# Shaping a minibinder against FlgB

An arginine stands out on the target's surface, offering a positive charge beside a stretch of largely nonpolar helical side chains. The target is FlgB, a flagellar basal body rod protein from Planctomycetaceae, and our binder is a helical miniprotein of 69 residues. All the structures and binding effects we discuss are computed, and however believable they look, none has been measured.

The target: MLPFPSHIDQVSTLAQVAELRHRVISHNLANVNTPNYQRLDLAFEEDFLKAVRRGSDHRVVQPEIIEEEDFPVGLDGNNVDLDREVGQLQRNSLLFQTYSQILSAHLDSMRRAMQG

The starting binder: SREEFERIIDRTLRRVRRIRREGGTDEEAIEVLMDALEELARRGLVRDKREAERILRLMEEIDSLFASR

Here is the predicted structure of the unmutated complex.
């Protein structure tokens, strides 16, 4: 049994982070008209890559939800940019779809090996 | 397009093989792989099971390169 994380474990973690990022972006969108709301961001930092490369299988990426300190552009003190959030949601959806397709193909391959 | 997908796969393999040949680490190969996956996703090049299965084979090929040493 190899002590190193498999590449499929890396994809699984990326899918989980993409799912969490979807929730963060959705929260920002739900608050696009909330006075004084400061948009949230998900810090998916190099710490994920370092942990994975070092074989820290038991350590899920610890995403860090932070408040972005952009200057407010609206009169209500809200710093959410609707077009930016929608663009990020679309990009994040493509990432999640890709990782999910890879994971699905892996599960199909494993299922075939167990049955045959 | 499928040609773009294959170019990125081939480029990724060439880079990983160079890393292995030059005494590089599995960590360096993983970074190259993850960058390629992000590019493929961002450009919408993984559209069905064929591309996903090819990516799985790429991942297995990379594992083999570093597991034999």
């Amino acid at each position: 049994m190899l002590p190193f994380p498999s590449h499929i474990d890396q994809v699984s973690t990326l899918a989980q982070v993409a799912e969490l990022r979807h929730r963060v972006i959705s929260h920002n969108l739900a608050n696009v008209n909330t006075p004084n709301y400061q948009r949230l961001d998900l810090a998916f930092e190099e710490d994920f890559l370092k942990a994975v490369r070092r074989g820290s299988d038991h350590r899920v990426v610890q995403p860090e939800i932070i408040e972005e300190e952009d200057f407010p552009v609206g009169l209500d003190g809200n710093n959410v940019d609707l077009d930016r959030e929608v663009g990020q949601l679309q990009r994040n959806s493509l990432l999640f779809q890709t990782y999910s397709q890879i994971l699905s193909a892996h599960l199909d391959s494993m299922r075939r090996a167990m049955q045959g | 397009s499928r040609e773009e997908f294959e170019r990125i796969i081939d480029r990724t393999l060439r880079r990983v093989r160079r890393i292995r040949r030059e005494g590089g680490t599995d960590e360096e190969a993983i970074e190259v792989l993850m960058d390629a996956l992000e590019e493929l996703a961002r450009r919408g090049l993984v559209r069905d099971k064929r591309e996903a299965e090819r990516i799985l084979r790429l991942m297995e090929e990379i594992d083999s390169l570093f597991a034999s040493r």

That arginine is the target's Arg53, initially paired with the binder's Glu31. The binder presents helix 2, helix 3 and the loop between them. We compare each mutant with the current lead, which to begin with is the starting design.

## The contact faces of helices 2 and 3

We begin with p.Glu53Gln + p.Met59Leu, and the predicted effect is strongly negative. Both sit in helix 3, where the binder's Glu53 only grazes the target's Ala105, while Met59 rests against the target's His7 and Ile8. The mutant has no reliable placement on FlgB. Branched leucine may fit less well than flexible methionine, but we cannot separate the two substitutions.

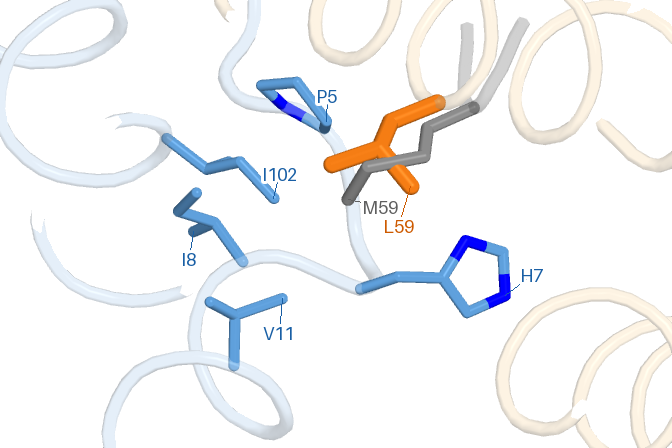
Binder p.Met59Leu near target His7 and Ile8, with the old side chain in gray, the new one in orange and target residues in blue. The close-ups each come from a single predicted structure, whose polar contacts are dashed; the text goes by what most predictions agree on, which may be fewer bonds.

With p.Ala41Gln + p.Ala52Phe, predicted affinity decreases sharply. Ala41, in helix 2, lies against the target's Leu95 and Thr98; Ala52, in helix 3, meets its Gln101 and Ile102. The model settles on no convincing complex. Alanines often mark places where helices approach closely, so crowding is a reasonable suspicion.

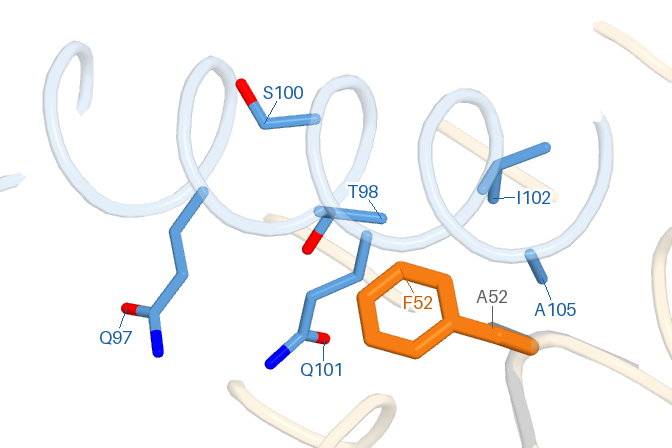
Binder p.Ala52Phe, laid onto the earlier design's pose, with target Gln101, Ile102 and Ala105.

## The end of helix 2 and the loop

The mutant p.Arg42Leu + p.Arg47Leu gives a predicted gain. Arg42, in helix 2, hardly reaches the target's Leu94, whereas Leu42 nestles against its Arg91 and Leu95. Loop position 47 stays peripheral, brushing the target's Gln101 before and Gln97 as well afterward. Meanwhile the target's Arg53 exchanges the binder's Glu27 and Glu31 for Met34 and salt bridges with Asp35 and Glu38.

Leucine plausibly suits the nonpolar patch, and shedding positive charge may ease the approach to the target's arginines, though neither substitution is tested alone. This becomes the current lead, and both leucines carry forward.

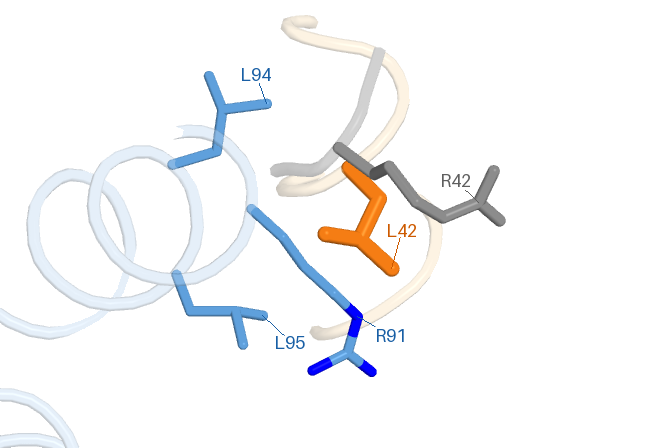
Binder p.Arg42Leu with target Arg91, Leu94 and Leu95.

## The nonpolar middle and its edges

Next, p.Leu42Glu + p.Met59Ala is predicted to be highly deleterious. In the lead, Leu42 covers the target's Arg91 and Leu95, and Met59 its His7 and Ile8; the mutant's position is uncertain. Glutamate could in principle pair with arginine, but both substitutions give up nonpolar surface, which may matter more.

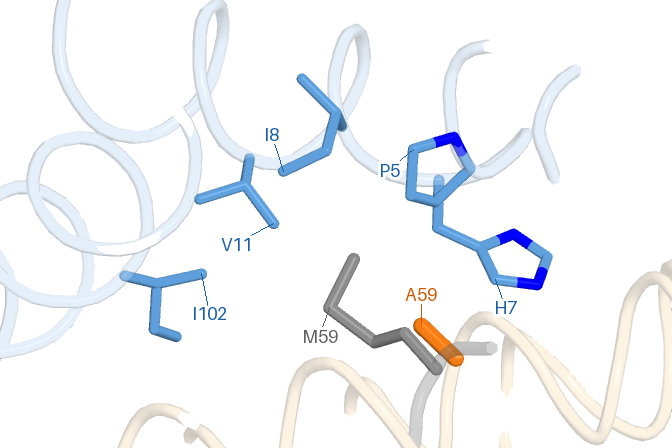
Binder p.Met59Ala, superimposed on the earlier pose, with target His7, Ile8 and Val11.

By the model, p.Leu37Arg + p.Ile55Asn is much less likely to bind. Leu37 from helix 2 and Ile55 from helix 3 converge on the target's Ile102. No dependable arrangement emerges once they are replaced, perhaps because charged and polar groups shed water at a cost that isoleucine cannot repay with hydrogen bonds.

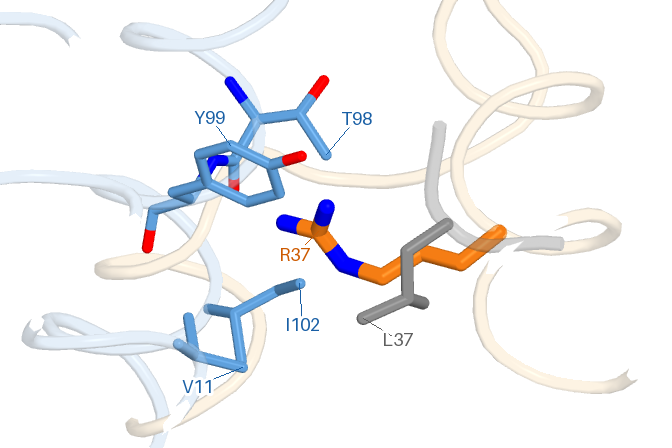
Binder p.Leu37Arg, placed on the earlier pose, with target Val11, Tyr99 and Ile102.

A large predicted loss follows p.Ala41Val + p.Glu53Gln, and the model cannot place it with confidence. Even valine may be too bulky where Ala41 meets the target's Leu95 and Thr98. The binder's Glu53 only skims the target's Ala105 and Arg112, yet its glutamine replacement now appears in two unfavorable mutants, so we cannot simply blame valine.

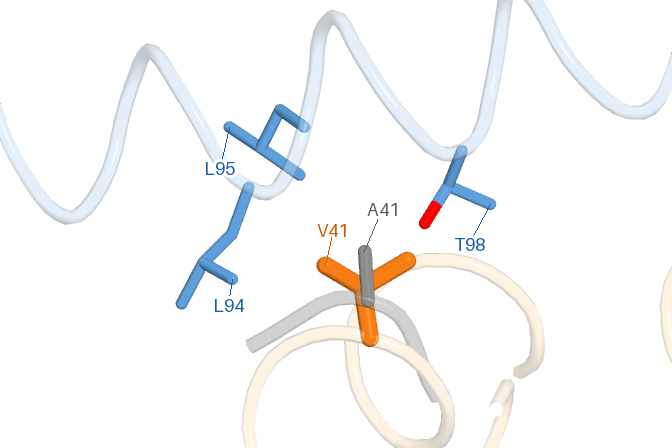
Binder p.Ala41Val with target Leu94, Leu95 and Thr98.

For p.Glu38Lys + p.Ala41Arg, the predicted effect is again heavily negative. Glu38, in helix 2, bridges the target's Arg53 and Arg91, and lysine would bring a like charge to both. Arginine adds further positive charge and bulk where Ala41 meets the target's Leu95 and Thr98. Repulsion and crowding are inferences, since we have no trustworthy complex to inspect.

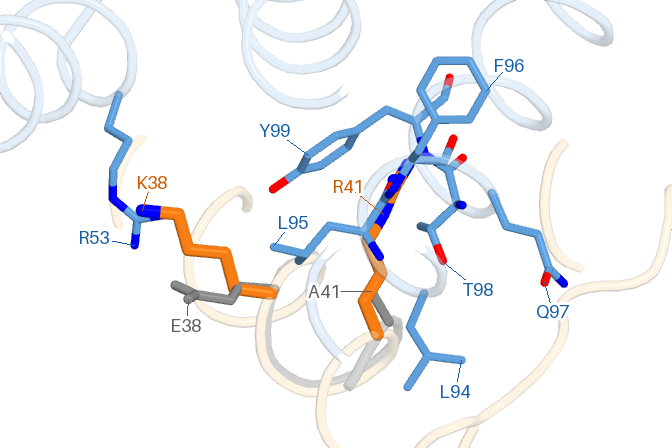
Binder p.Glu38Lys + p.Ala41Arg, overlaid on the earlier pose, with target Arg53, Leu95 and Thr98.

The pair p.Ile30Val + p.Asp48Glu is predicted to be neutral. In helix 2, Val30 keeps isoleucine's contact with the target's His7 and adds its Arg54. In the loop, Asp48 scarcely touches the target's Gln101, and Glu48 finds no lasting partner. The binder's Met59 also lets go of the target's Ile8. These conservative substitutions seem tolerated, and we keep the current lead.

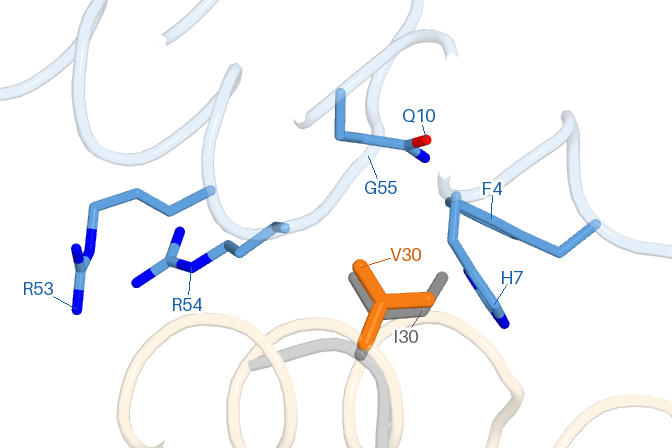
Binder p.Ile30Val with target His7, Gln10 and Arg54.

## Around the target's arginines

Predicted affinity decreases steeply with p.Glu38Ser + p.Glu60Leu, and the binding geometry is left unresolved. Serine has neither the charge nor the reach for Glu38's salt bridges to the target's Arg53 and Arg91. Glu60, in helix 3, only brushes the target's Pro5, making position 38 the likelier cause.

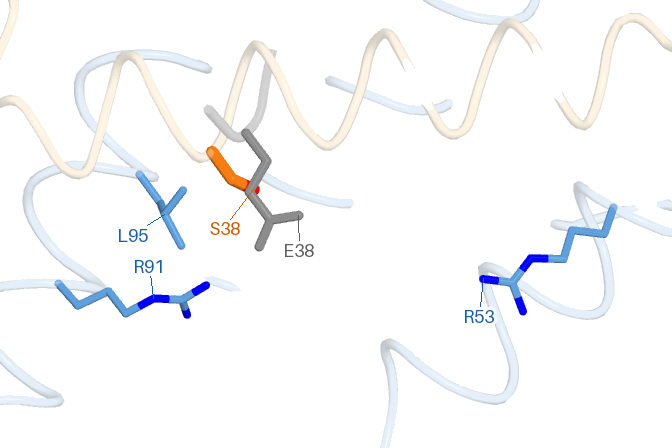
Binder p.Glu38Ser with target Arg53, Arg91 and Leu95.

The model makes p.Met34Leu + p.Leu37Asn far less likely to bind. In helix 2, Met34 lies against the target's Gln10 and Arg53, and Leu37 against its Ile102. We get no credible placement for the mutant. Asparagine is a poor chemical match for isoleucine, and leucine may lack methionine's reach; either could contribute.

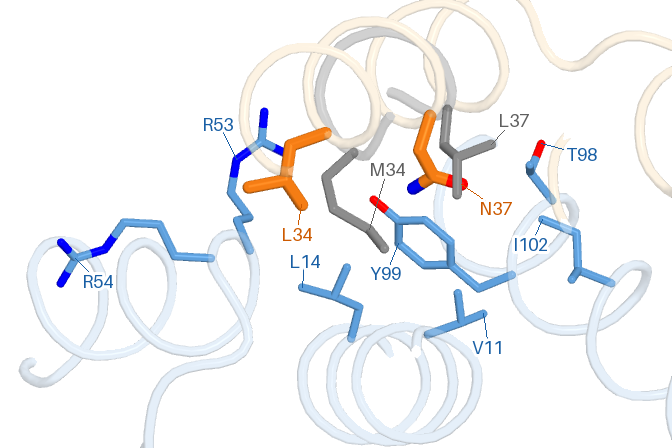
Binder p.Met34Leu + p.Leu37Asn, set on the earlier pose, with target Val11, Arg53 and Ile102.

With p.Glu38Asp + p.Asp48Ser we see a large predicted loss. Asp38 keeps the salt bridge to the target's Arg91 but loses Arg53, which also leaves the binder's Met34 and Asp35 and returns to Glu31. The binder's Ala41 trades the target's Thr98 for Leu94. Ser48 makes no steady contact, though Asp48 made little. Aspartate preserves the charge but is one carbon shorter, apparently too short to serve both arginines.

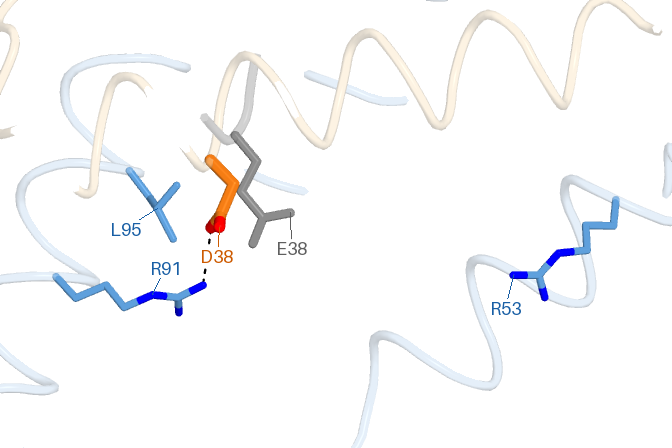
Binder p.Glu38Asp with target Arg53, Arg91 and Leu95.

## Along the target's C-terminal helix

The combination p.Leu42Trp + p.Lys49Tyr is predicted to be strongly deleterious. Tryptophan keeps leucine's contact with the target's Arg91 but lies on Leu94 in place of Leu95. In helix 3, Lys49 forms a salt bridge with the target's Asp108, despite the like charge of nearby Arg112; Tyr49 holds no contact. The binder's Val46 also loses a backbone hydrogen bond to the target's Gln97. Larger rings evidently do not guarantee a better fit, but their separate effects are unknown.

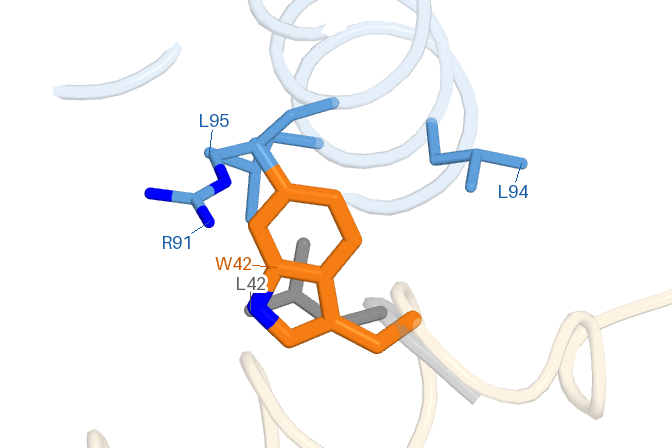
Binder p.Leu42Trp with target Arg91, Leu94 and Leu95.

For p.Ala41Gly + p.Ala52Ile, predicted affinity decreases greatly. Gly41 only grazes the target's Leu94, Leu95 and Thr98, where alanine sat snugly on the latter two. Ile52 still meets the target's Gln101, but the binder shifts, and its Met34, Asp35 and Glu38 all lose the target's Arg53. Glycine may leave a gap or loosen the helix, while isoleucine may wedge the surfaces apart.

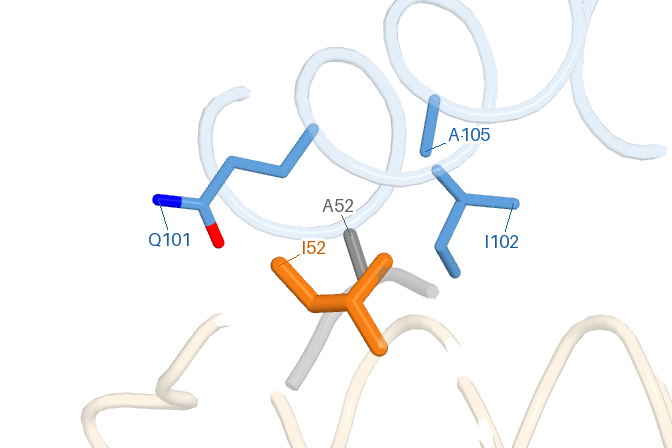
Binder p.Ala52Ile with target Gln101, Ile102 and Ala105.

## Contacts across both helices

The predicted effect of p.Glu38Asp + p.Met59Ser is severely negative. It shortens the acid that spans the target's Arg53 and Arg91 and puts a small polar group where methionine meets its His7 and Ile8. The earlier Asp38 mutant still yields a defined complex and this one does not, hinting that Met59 helps seat the binder.

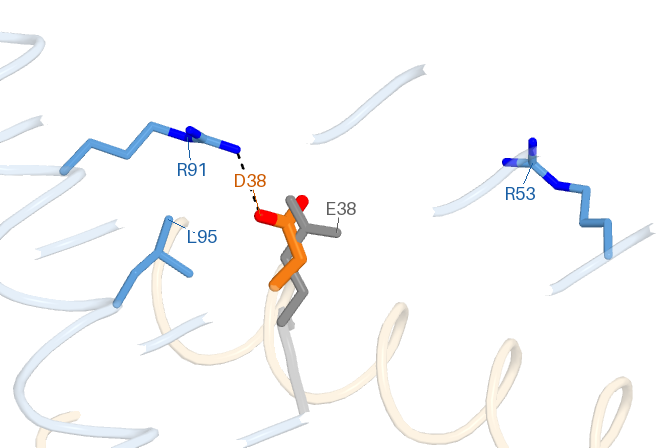
Binder p.Glu38Asp with target Arg53 and Arg91, and Leu95 alongside.

Another large predicted loss comes from p.Lys49Glu + p.Leu56Ala, for which no orientation is well supported. Glutamate would face the target's Asp108 with a like charge, where lysine forms a salt bridge. Farther along helix 3, alanine would give up much of Leu56's reach toward the target's His106. Both are plausible costs.

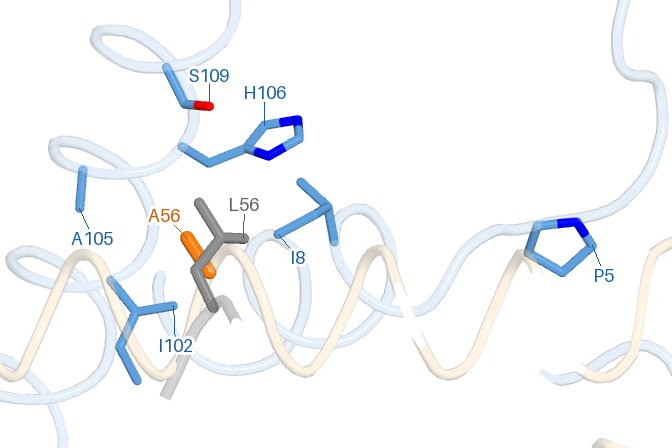
Binder p.Leu56Ala with target Ile102, Ala105 and His106.

The mutant p.Ile30Ser + p.Leu37Ile is more likely to bind, by the model. Ile30 simply leans on the target's His7, whereas Ser30 hydrogen-bonds to its Gln10 and the backbone of Arg53, and touches Arg54. Ile37 keeps leucine's contact with the target's Ile102 and adds Tyr99. Elsewhere, the binder's Glu31 gains a salt bridge to the target's Arg54, Met34 reaches its Val11, and Glu38 rests on its Leu95. The binder's Val46 loses its hydrogen bond to the target's Gln97, and Met59 parts from the target's Ile8.

A small hydroxyl seems to suit the polar edge, and a reshaped hydrocarbon the middle, although the credit is shared. Both substitutions join the current lead.

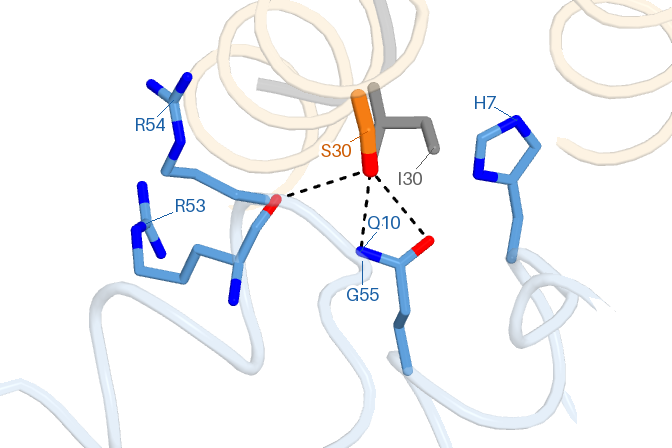
Binder p.Ile30Ser with target Gln10, Arg53 and Arg54.

With p.Lys49Gly + p.Leu56Glu, predicted affinity is essentially unchanged. Glycine gives up the salt bridge to the target's Asp108, but also removes a positive charge near its Arg112. Glu56 preserves leucine's contacts with the target's Ala105 and His106 and adds a hydrogen bond to the histidine. The binder's Met59 gains the target's Ile8, Val11 and Ile102. These effects may offset one another, so the Lys49 salt bridge looks dispensable in this setting. The lead stays as it is.

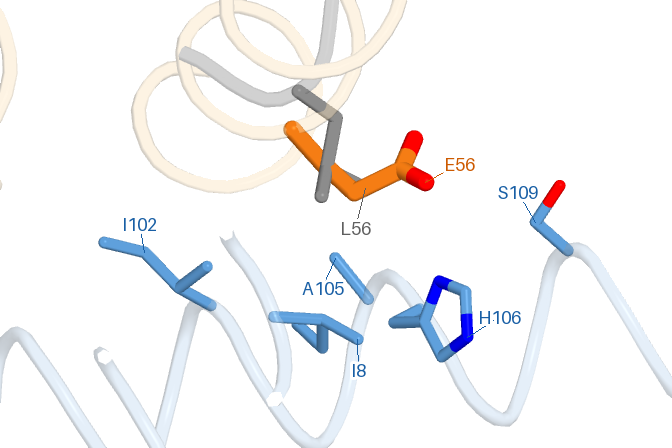
Binder p.Leu56Glu with target Ala105, His106 and Ser109.

## What the FlgB surface asks for

The best design carries p.Ile30Ser + p.Leu37Ile + p.Arg42Leu + p.Arg47Leu. It shows a large predicted gain over the start, with a confidently modelled interface.

Its sequence: SREEFERIIDRTLRRVRRIRREGGTDEEASEVLMDAIEELALRGLVLDKREAERILRLMEEIDSLFASR

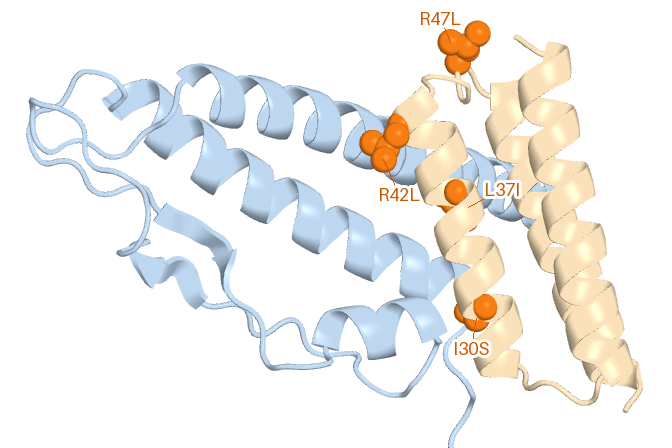
The whole final complex, with the target in pale blue, the binder in pale orange and the side chains that differ from the start as orange spheres.

Because every mutant pairs two substitutions, our preferences for single positions remain inferences. The predictions favor a nonpolar middle: the binder's Ile37 and Ile55 on the target's Ile102, Leu42 on its Arg91 and Leu95, and the flexible Met34 and Met59 by its His7. They favor alanine at binder positions 41 and 52, where the helices appear to fit closely.

Around that middle, they favor acids facing the target's arginines: a full-length Glu38 between Arg53 and Arg91, with Asp35 on Arg53 and Glu31 on Arg54. The binder's Ser30 supplies hydrogen bonds at the edge. Its position 56 accepts leucine or glutamate, both long enough to reach the target's His106, while position 49 can do without lysine when Glu56 is present.

The predictions argue against polar groups at binder positions 37 and 55, extra bulk at 41 and 52, glycine at 41, small side chains at 59, and any shortening or loss of the acid at 38.